# Substitutions in a nanobody designed against Darcynin 1

The target is Darcynin 1 from Rhodobacterales.

Target sequence: MTQTPARPPQTTGPAPVPLTVFLLLRARPSWLALDRSAREALAGPALAEAFGARGIRLRHFDAEAFHGRVSDIAMAEVDGPLAWHCAMERLRDSPLLARDHFEVVDILPAIEDGFRLYEAAAATLPQT

Starting nanobody, numbered sequentially along the chain: QWQLVESGGGLVQAGGSLRLSCTASGFTVSRYSQGWYRQTAGNEREWVAFITRGGSTNYADSVKGRFTISRDNAKNTVYLQMNSLKPEDTAVYYCATYDIGVDDGGELKWYWGQGTPVTVSS

Here is the predicted structure of the unmutated complex.
Amino acid sequence: MTQTPARPPQTTGPAPVPLTVFLLLRARPSWLALDRSAREALAGPALAEAFGARGIRLRHFDAEAFHGRVSDIAMAEVDGPLAWHCAMERLRDSPLLARDHFEVVDILPAIEDGFRLYEAAAATLPQT
Amino acid sequence: QWQLVESGGGLVQAGGSLRLSCTASGFTVSRYSQGWYRQTAGNEREWVAFITRGGSTNYADSVKGRFTISRDNAKNTVYLQMNSLKPEDTAVYYCATYDIGVDDGGELKWYWGQGTPVTVSS
Repeated sequence: MTQTPARPPQTTGPAPVPLTVFLLLRARPSWLALDRSAREALAGPALAEAFGARGIRLRHFDAEAFHGRVSDIAMAEVDGPLAWHCAMERLRDSPLLARDHFEVVDILPAIEDGFRLYEAAAATLPQT
Repeated sequence: QWQLVESGGGLVQAGGSLRLSCTASGFTVSRYSQGWYRQTAGNEREWVAFITRGGSTNYADSVKGRFTISRDNAKNTVYLQMNSLKPEDTAVYYCATYDIGVDDGGELKWYWGQGTPVTVSS
């Protein structure tokens, strides 16, 4: 794949500081019992409704070989806490969470390279 | 450059049928999963139908038994056959292609068409 994904149209304006959210998940036995086709049929619409349809970039990492409880990590880039709240509400309503296919182990919000953003903001503030 | 172009929308009377097409360029539809979504004015985009890489299908409850998603790999095209149309099916219909679980740790990517309007009159 060699192309940047298309996004819905959006207005110009100041860009919000991106929030990166790591959603740490554990696959439940009901998920593990599904074949790949059934998993795709459930996950595709759920992730598109929660994230893709609103232009939220999402990366997925397999963690089962490396962690005793977390099997999957979703890394989302959102325009702020409200965007995450709405995305998480849509995901909780999806079969992935509502039918107990995954358990939320943790939610870790972060600002990418936040110390550099702090230094840039401090350098531009007037001295008192 | 990946593109999706929807066509086949229009005005139809309640109880009628339409077939929407989504023709892809820049990628092979059988290598990815596709879905249809719809949006009414002032509302969020609603999922309608989904087809996996392997050809399994799933539908929103509001359209089950009336709508059928299918794929013609030779034409690189995904279809939505809409039967027994109701006024509440009036919306702009979008197709999307996305890749779930093809690459471990890779970015999940969604690509959207421009949409095709469907109006169902009573």

None of these binders has been made or assayed, and all structures and binding outcomes are computed predictions.

## Trial 1: F50L

In the binder's CDR2, F50 rests against target helix residues E40, A41, G44 and P45. With F50L, predicted binding is weaker, so the starting sequence remains the working design. Leucine reaches only target A41, which suggests that the broad aromatic ring is needed to cover this patch.

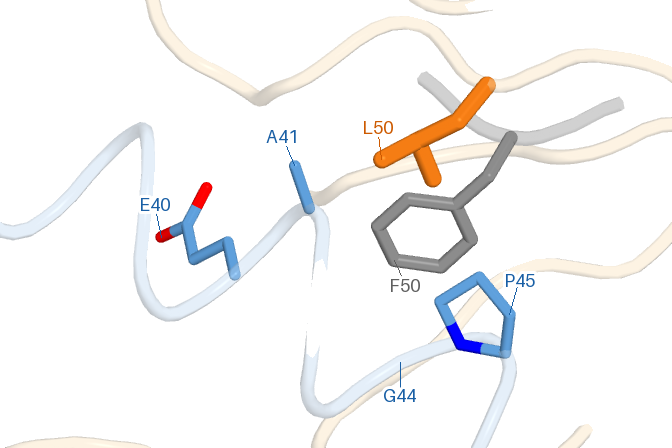
F50L beside target E40, A41, G44 and P45, with the old side chain gray, the new one orange and target residues blue. Each close-up shows one of several predicted models, with close polar atoms joined by dashes; the discussion ignores those that don't recur across predictions.

## Trial 2: S56H and G106W

Binder S56 in CDR2 hydrogen-bonds to target S37, and binder G106 in CDR3 pairs backbone to backbone with target H60. Together, S56H and G106W are predicted to be severely damaging, and neither is kept. The variant cannot be placed reliably on the target. Either larger side chain might crowd the interface, but their effects cannot be separated.

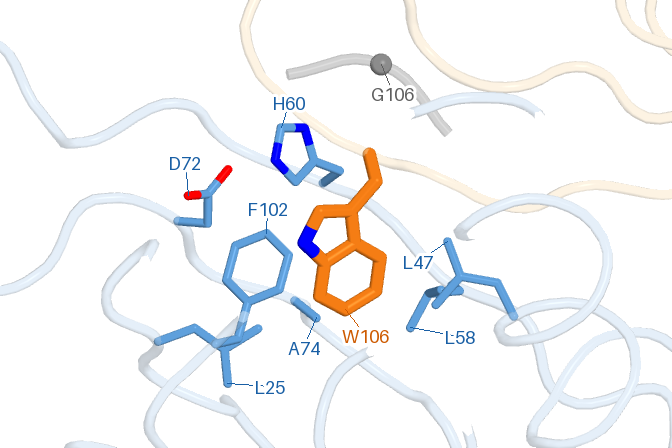
G106W, with the variant overlaid on the earlier design's pose, near target L25, L47, L58, H60, D72, A74 and F102.

## Trial 3: G105Y and Y111R

In CDR3, the backbone of binder G105 hydrogen-bonds to target R59, and binder Y111 bonds to the backbone of target Q3. Computed binding goes down sharply with G105Y and Y111R, and the pair is discarded. No dependable binding geometry emerges, and this trial alone cannot assign the loss to either substitution.

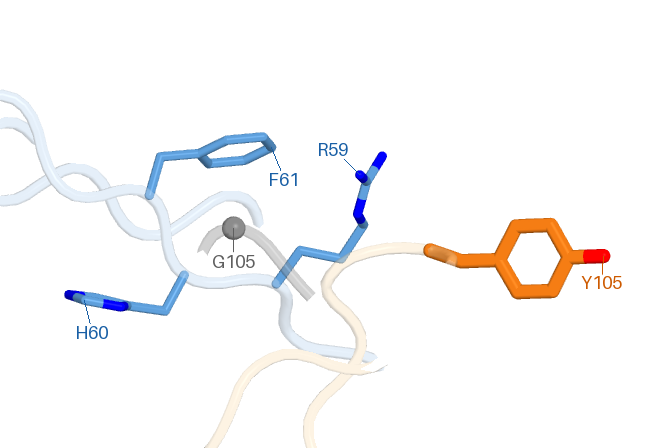
G105Y, with the variant overlaid on the earlier design's pose, beside target R59, H60 and F61.

## Trial 4: Y111R

Y111R alone replaces the binder tyrosine that bonds to the backbone of target Q3. Predicted binding is much weaker, and tyrosine stays. The docking is again uncertain. Y111R is thus sufficient for a large loss, leaving the effect of G105Y unknown. The ring may support the shape of CDR3 in addition to its target contact.

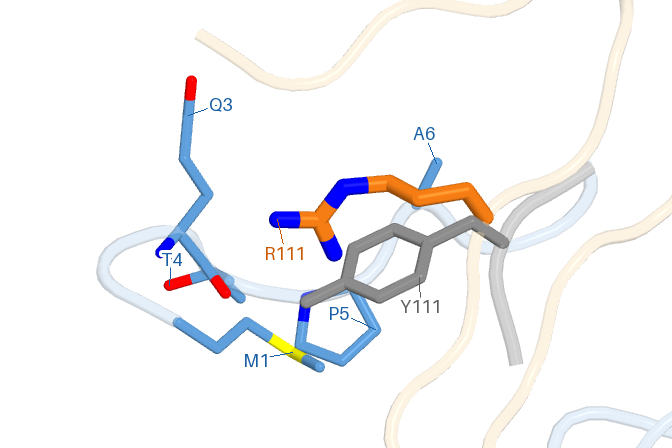
Y111R, with the variant overlaid on the earlier design's pose, near target M1, Q3, T4, P5 and A6.

## Trial 5: F50Y

F50Y adds a hydroxyl to the binder ring that covers target E40, A41, G44 and P45. The variant is predicted to bind more weakly and is set aside. Its contacts cannot be assigned with confidence, but a polar tip may be poorly accommodated against this largely nonpolar patch.

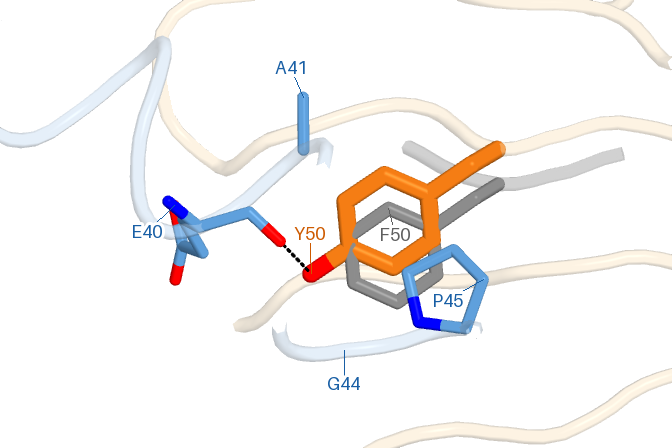
F50Y with target E40, A41, G44 and P45.

## Trial 6: R53N

Binder R53 in CDR2 forms a salt bridge and a backbone hydrogen bond with target E40, while lying near the similarly charged target R36. R53N is predicted to be highly damaging, so arginine is retained. The modelled complex is unreliable. Short, neutral asparagine cannot form the salt bridge, and that loss probably outweighs any relief of repulsion.

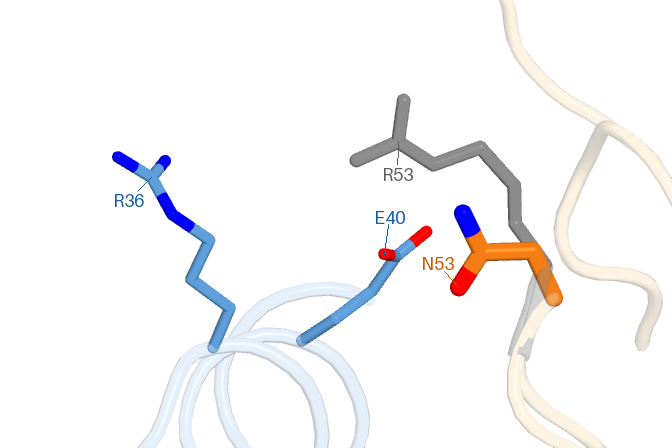
R53N with target R36 and E40.

## Trial 7: T52N and N58Y

In CDR2, binder T52 lies against target E40 and A41, while binder N58 only grazes that alanine. With T52N and N58Y, computed binding goes down steeply, leaving the working design unchanged. No well-defined arrangement is predicted. Disturbed packing along the target helix is plausible, although either substitution could be responsible.

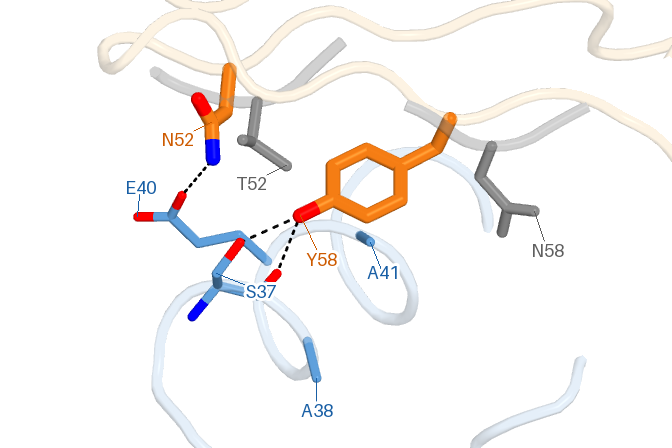
T52N and N58Y with target S37, A38, E40 and A41.

## Trial 8: G105R

G105R adds a long, charged side chain where the binder backbone hydrogen-bonds to target R59. The substitution is predicted to be tolerated, with essentially unchanged binding, and is not adopted. The hydrogen bond persists even though the new arginine brings a like charge near target R59. A contact made through the main chain apparently does not require glycine here.

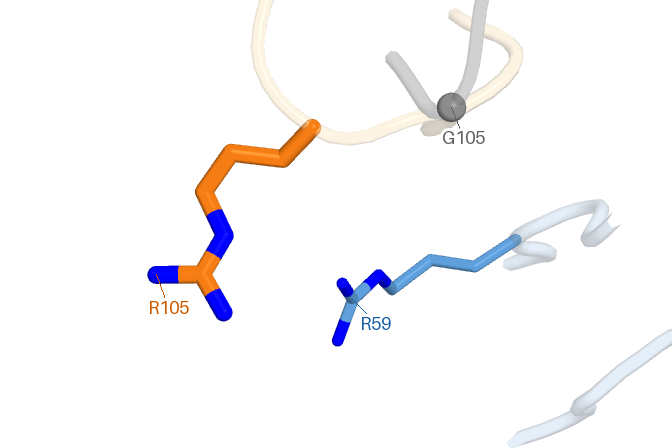
G105R beside target R59, with the old binder overlaid on the new pose.

## Trial 9: F50W

F50W enlarges the binder ring that sits on target E40, A41, G44 and P45. Predicted binding is weaker, and phenylalanine stays. The variant's placement is too uncertain to give contacts. Since leucine and tyrosine also fall short, the site seems to favor the particular size and nonpolar shape of phenylalanine.

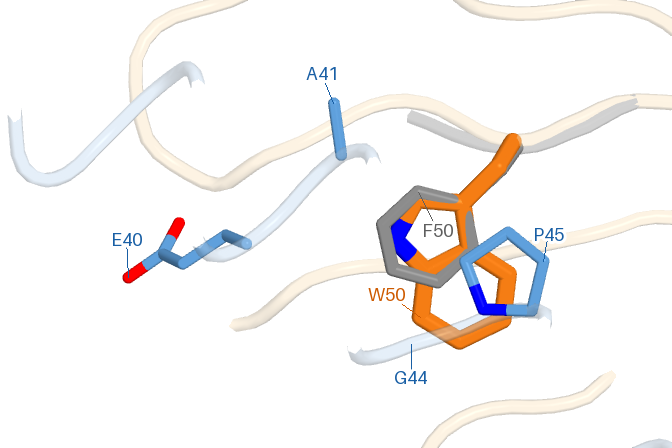
F50W with target E40, A41, G44 and P45.

## Trial 10: K109Y

Binder K109 in CDR3 has no persistent contact with the target. Computed binding goes down with K109Y, which is not kept. The variant lacks a reliable docked position, and the contacts do not explain the loss.

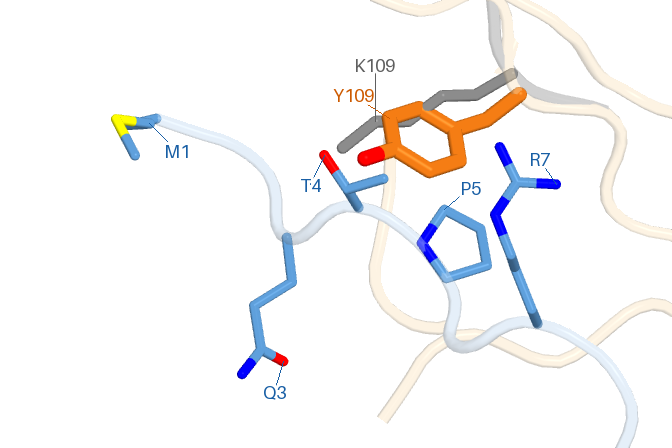
K109Y with target M1, Q3, T4, P5 and R7.

## Trial 11: W110F

Binder W110 in CDR3 lies on a nonpolar surface formed by target L47, A48, G52 and L58. W110F is predicted to be advantageous and enters the working design.

Phenylalanine keeps target L47, A48 and G52 but no longer reaches L58. Elsewhere, binder W112 gains contact with target A48, and binder T52 loses contact with target A41. The smaller ring may let this part of the binder settle closer to the helix.

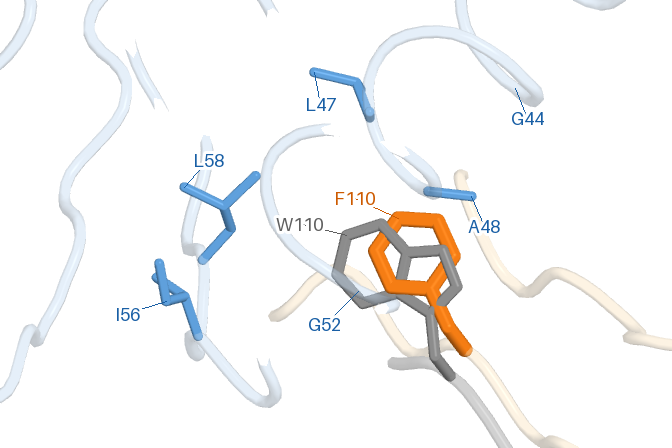
W110F with target G44, L47, A48, G52, I56 and L58.

## Trial 12: V102T and L108I

In CDR3, binder V102 makes no lasting target contact, whereas binder L108 both touches target L58 and pairs with its backbone. The variant carrying V102T and L108I is predicted to bind more tightly and becomes the working design.

Binder I108 preserves the backbone bond and shifts its packing to target H60, while binder T102 still has no steady partner. Beta-branched isoleucine favors an extended backbone and may suit pairing with the target strand, but neither substitution can be credited individually.

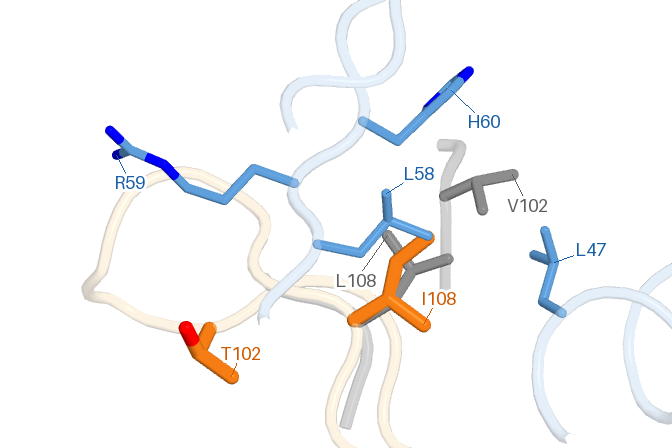
L108I and V102T with target L47, L58, R59 and H60.

## Trial 13: S33H

Binder S33 in CDR1 hydrogen-bonds to target E40. Predicted binding is far weaker with S33H, so serine remains. Histidine presses against target E40 without the hydrogen bond, and binder R53 loses its backbone bond to the same glutamate, although binder T52 regains target A41. The bulky ring probably disrupts a polar network into which a small hydroxyl fits well.

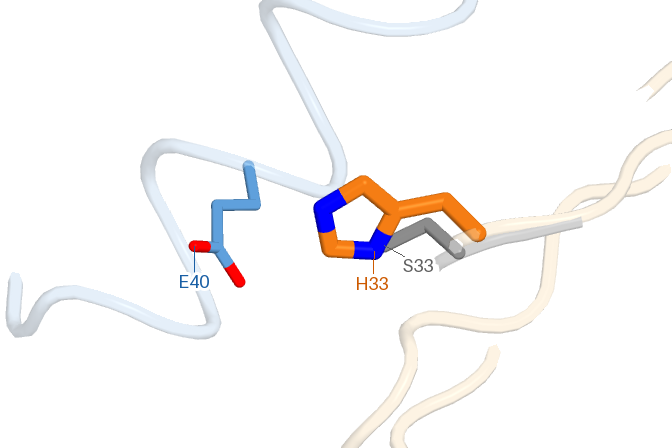
S33H with target E40.

## Trial 14: E107W

Binder E107 in CDR3 forms a salt bridge with target R57 and leans on target R59. E107W is predicted to be damaging and is dropped. Tryptophan spreads across target R57, L58, R59, M75 and E77, but the salt bridge disappears, as does the contact of binder I108 with target H60. Wider packing apparently fails to replace a complementary charge beside these arginines.

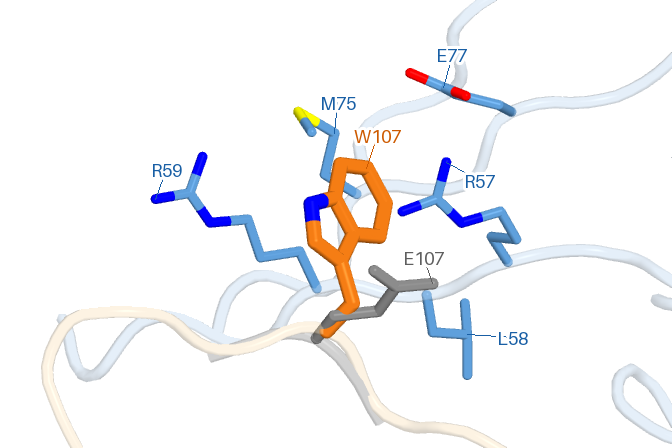
E107W with target R57, L58, R59, M75 and E77.

## Trial 15: G106Q

G106Q gives a side chain to the binder residue whose backbone pairs with that of target H60. Computed binding stays about level, and the working design keeps glycine. Glutamine maintains the pairing and touches target F61, while binder framework residue E44 loses a salt bridge to target R90. These changes may offset each other, or both may matter little.

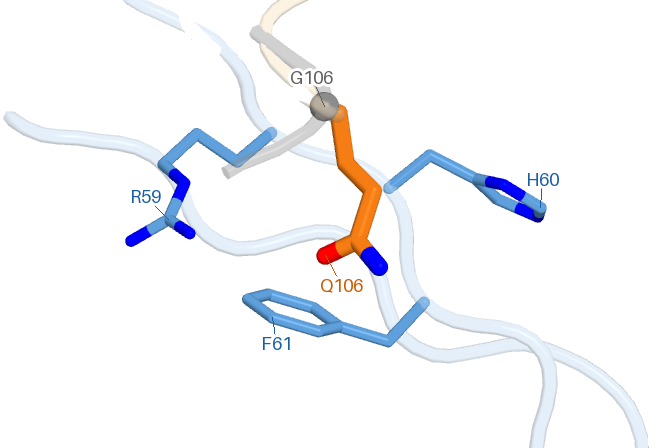
G106Q with target R59, H60 and F61.

## Trial 16: F50Y

F50Y is now applied to the working design carrying V102T, L108I and W110F, where binder F50 still covers target E40, A41, G44 and P45. As in trial 5, predicted binding is weaker and phenylalanine is retained.

Tyrosine touches only target A41 and P45. Target E40 also loses its packing with binder T52 and its hydrogen bond to the backbone of binder R53, suggesting that the hydroxyl nudges CDR2 out of position.

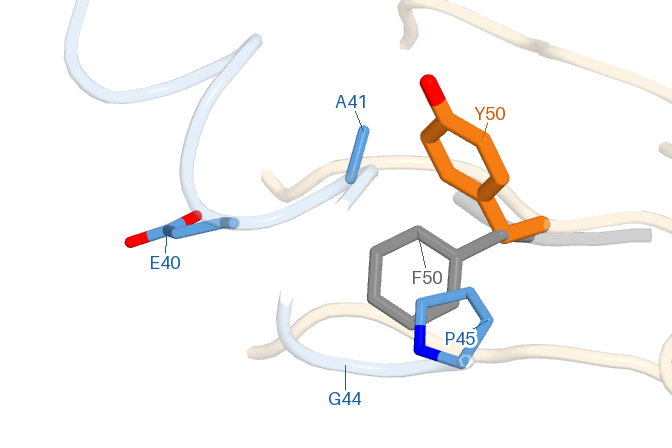
F50Y beside target E40, A41, G44 and P45.

## Trial 17: T52A and S56T

In the working design, binder T52 hydrogen-bonds to target S37 and rests on target E40, while binder S56 only brushes target S37. Computed binding goes down greatly with T52A and S56T, and neither is carried forward.

Both new residues touch target S37, and binder T56 hydrogen-bonds to it through backbone and side chain. However, binder A52 lacks the former hydrogen bond and the contact with target E40, and binder R45 loses contact with target A53. These losses may outweigh the new bonds, though neither substitution is tested alone.

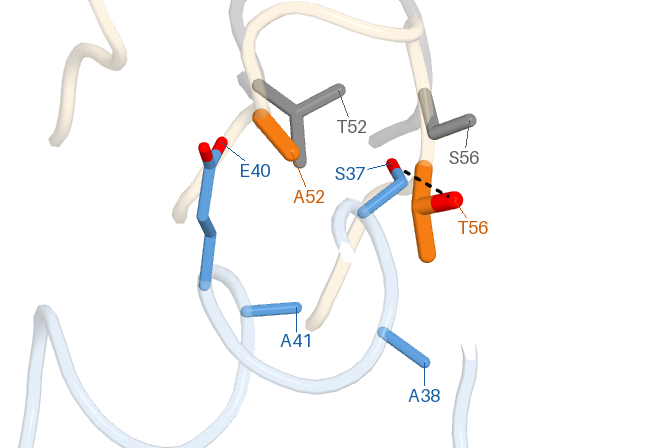
T52A and S56T with target S37, A38, E40 and A41.

## Trial 18: I100R

Binder I100 in CDR3 has no consistent partner on the target. With I100R, predicted binding is stronger, and the substitution joins the working design.

The arginine makes only glancing contact with target H60. Binder T52 regains target A41, and binder Y98 gains target E40 while losing target A48. Direct contacts do not explain the improvement, which may come from a small change in how the loops sit.

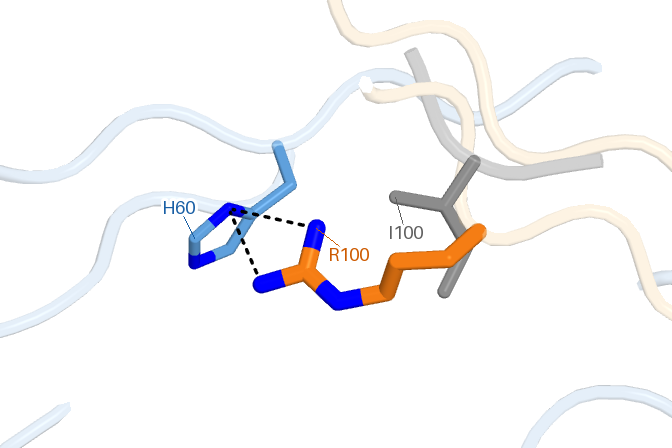
I100R with target H60.

## The final design and what the target favors

The best design overall carries I100R, V102T, L108I and W110F. It is predicted to bind far more tightly than the starting nanobody, and its interface is modelled with confidence.

Final sequence: QWQLVESGGGLVQAGGSLRLSCTASGFTVSRYSQGWYRQTAGNEREWVAFITRGGSTNYADSVKGRFTISRDNAKNTVYLQMNSLKPEDTAVYYCATYDRGTDDGGEIKFYWGQGTPVTVSS

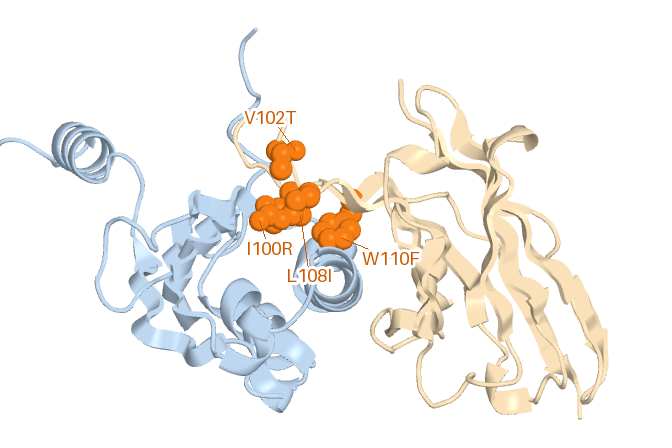
The whole final complex, with the target pale blue, the binder pale orange and side chains that differ from the start as orange spheres.

The predictions favor a closely fitted polar network around target E40, supplied by the binder's small hydroxyl at S33, positive charge at R53 and neighboring T52. Along the helical surface from target A41 to G52, they favor nonpolar rings of moderate size. Phenylalanine is preferred to leucine, tyrosine and tryptophan at binder position 50, and to tryptophan at 110. Binder framework residues Y37, W47 and W112 extend this packing, and binder E44 forms salt bridges with target R54 and R90, though these positions are not varied.

Along the target strand, the predictions favor backbone hydrogen bonds from binder positions 105, 106 and 108, with a negative charge at 107 facing target R57. In the binder, G105R and G106Q are tolerated without benefit, isoleucine at 108 is favored together with threonine at 102, and arginine is favored at 100.

The predictions argue against binder changes that crowd position 33, remove the charge of R53 or E107, or alter the F50 ring. They also disfavor K109Y and Y111R and, less certainly, replacing T52, which changes only in paired substitutions. Extra contacts are not expected to help when they cost the existing polar interactions with target E40 or R57.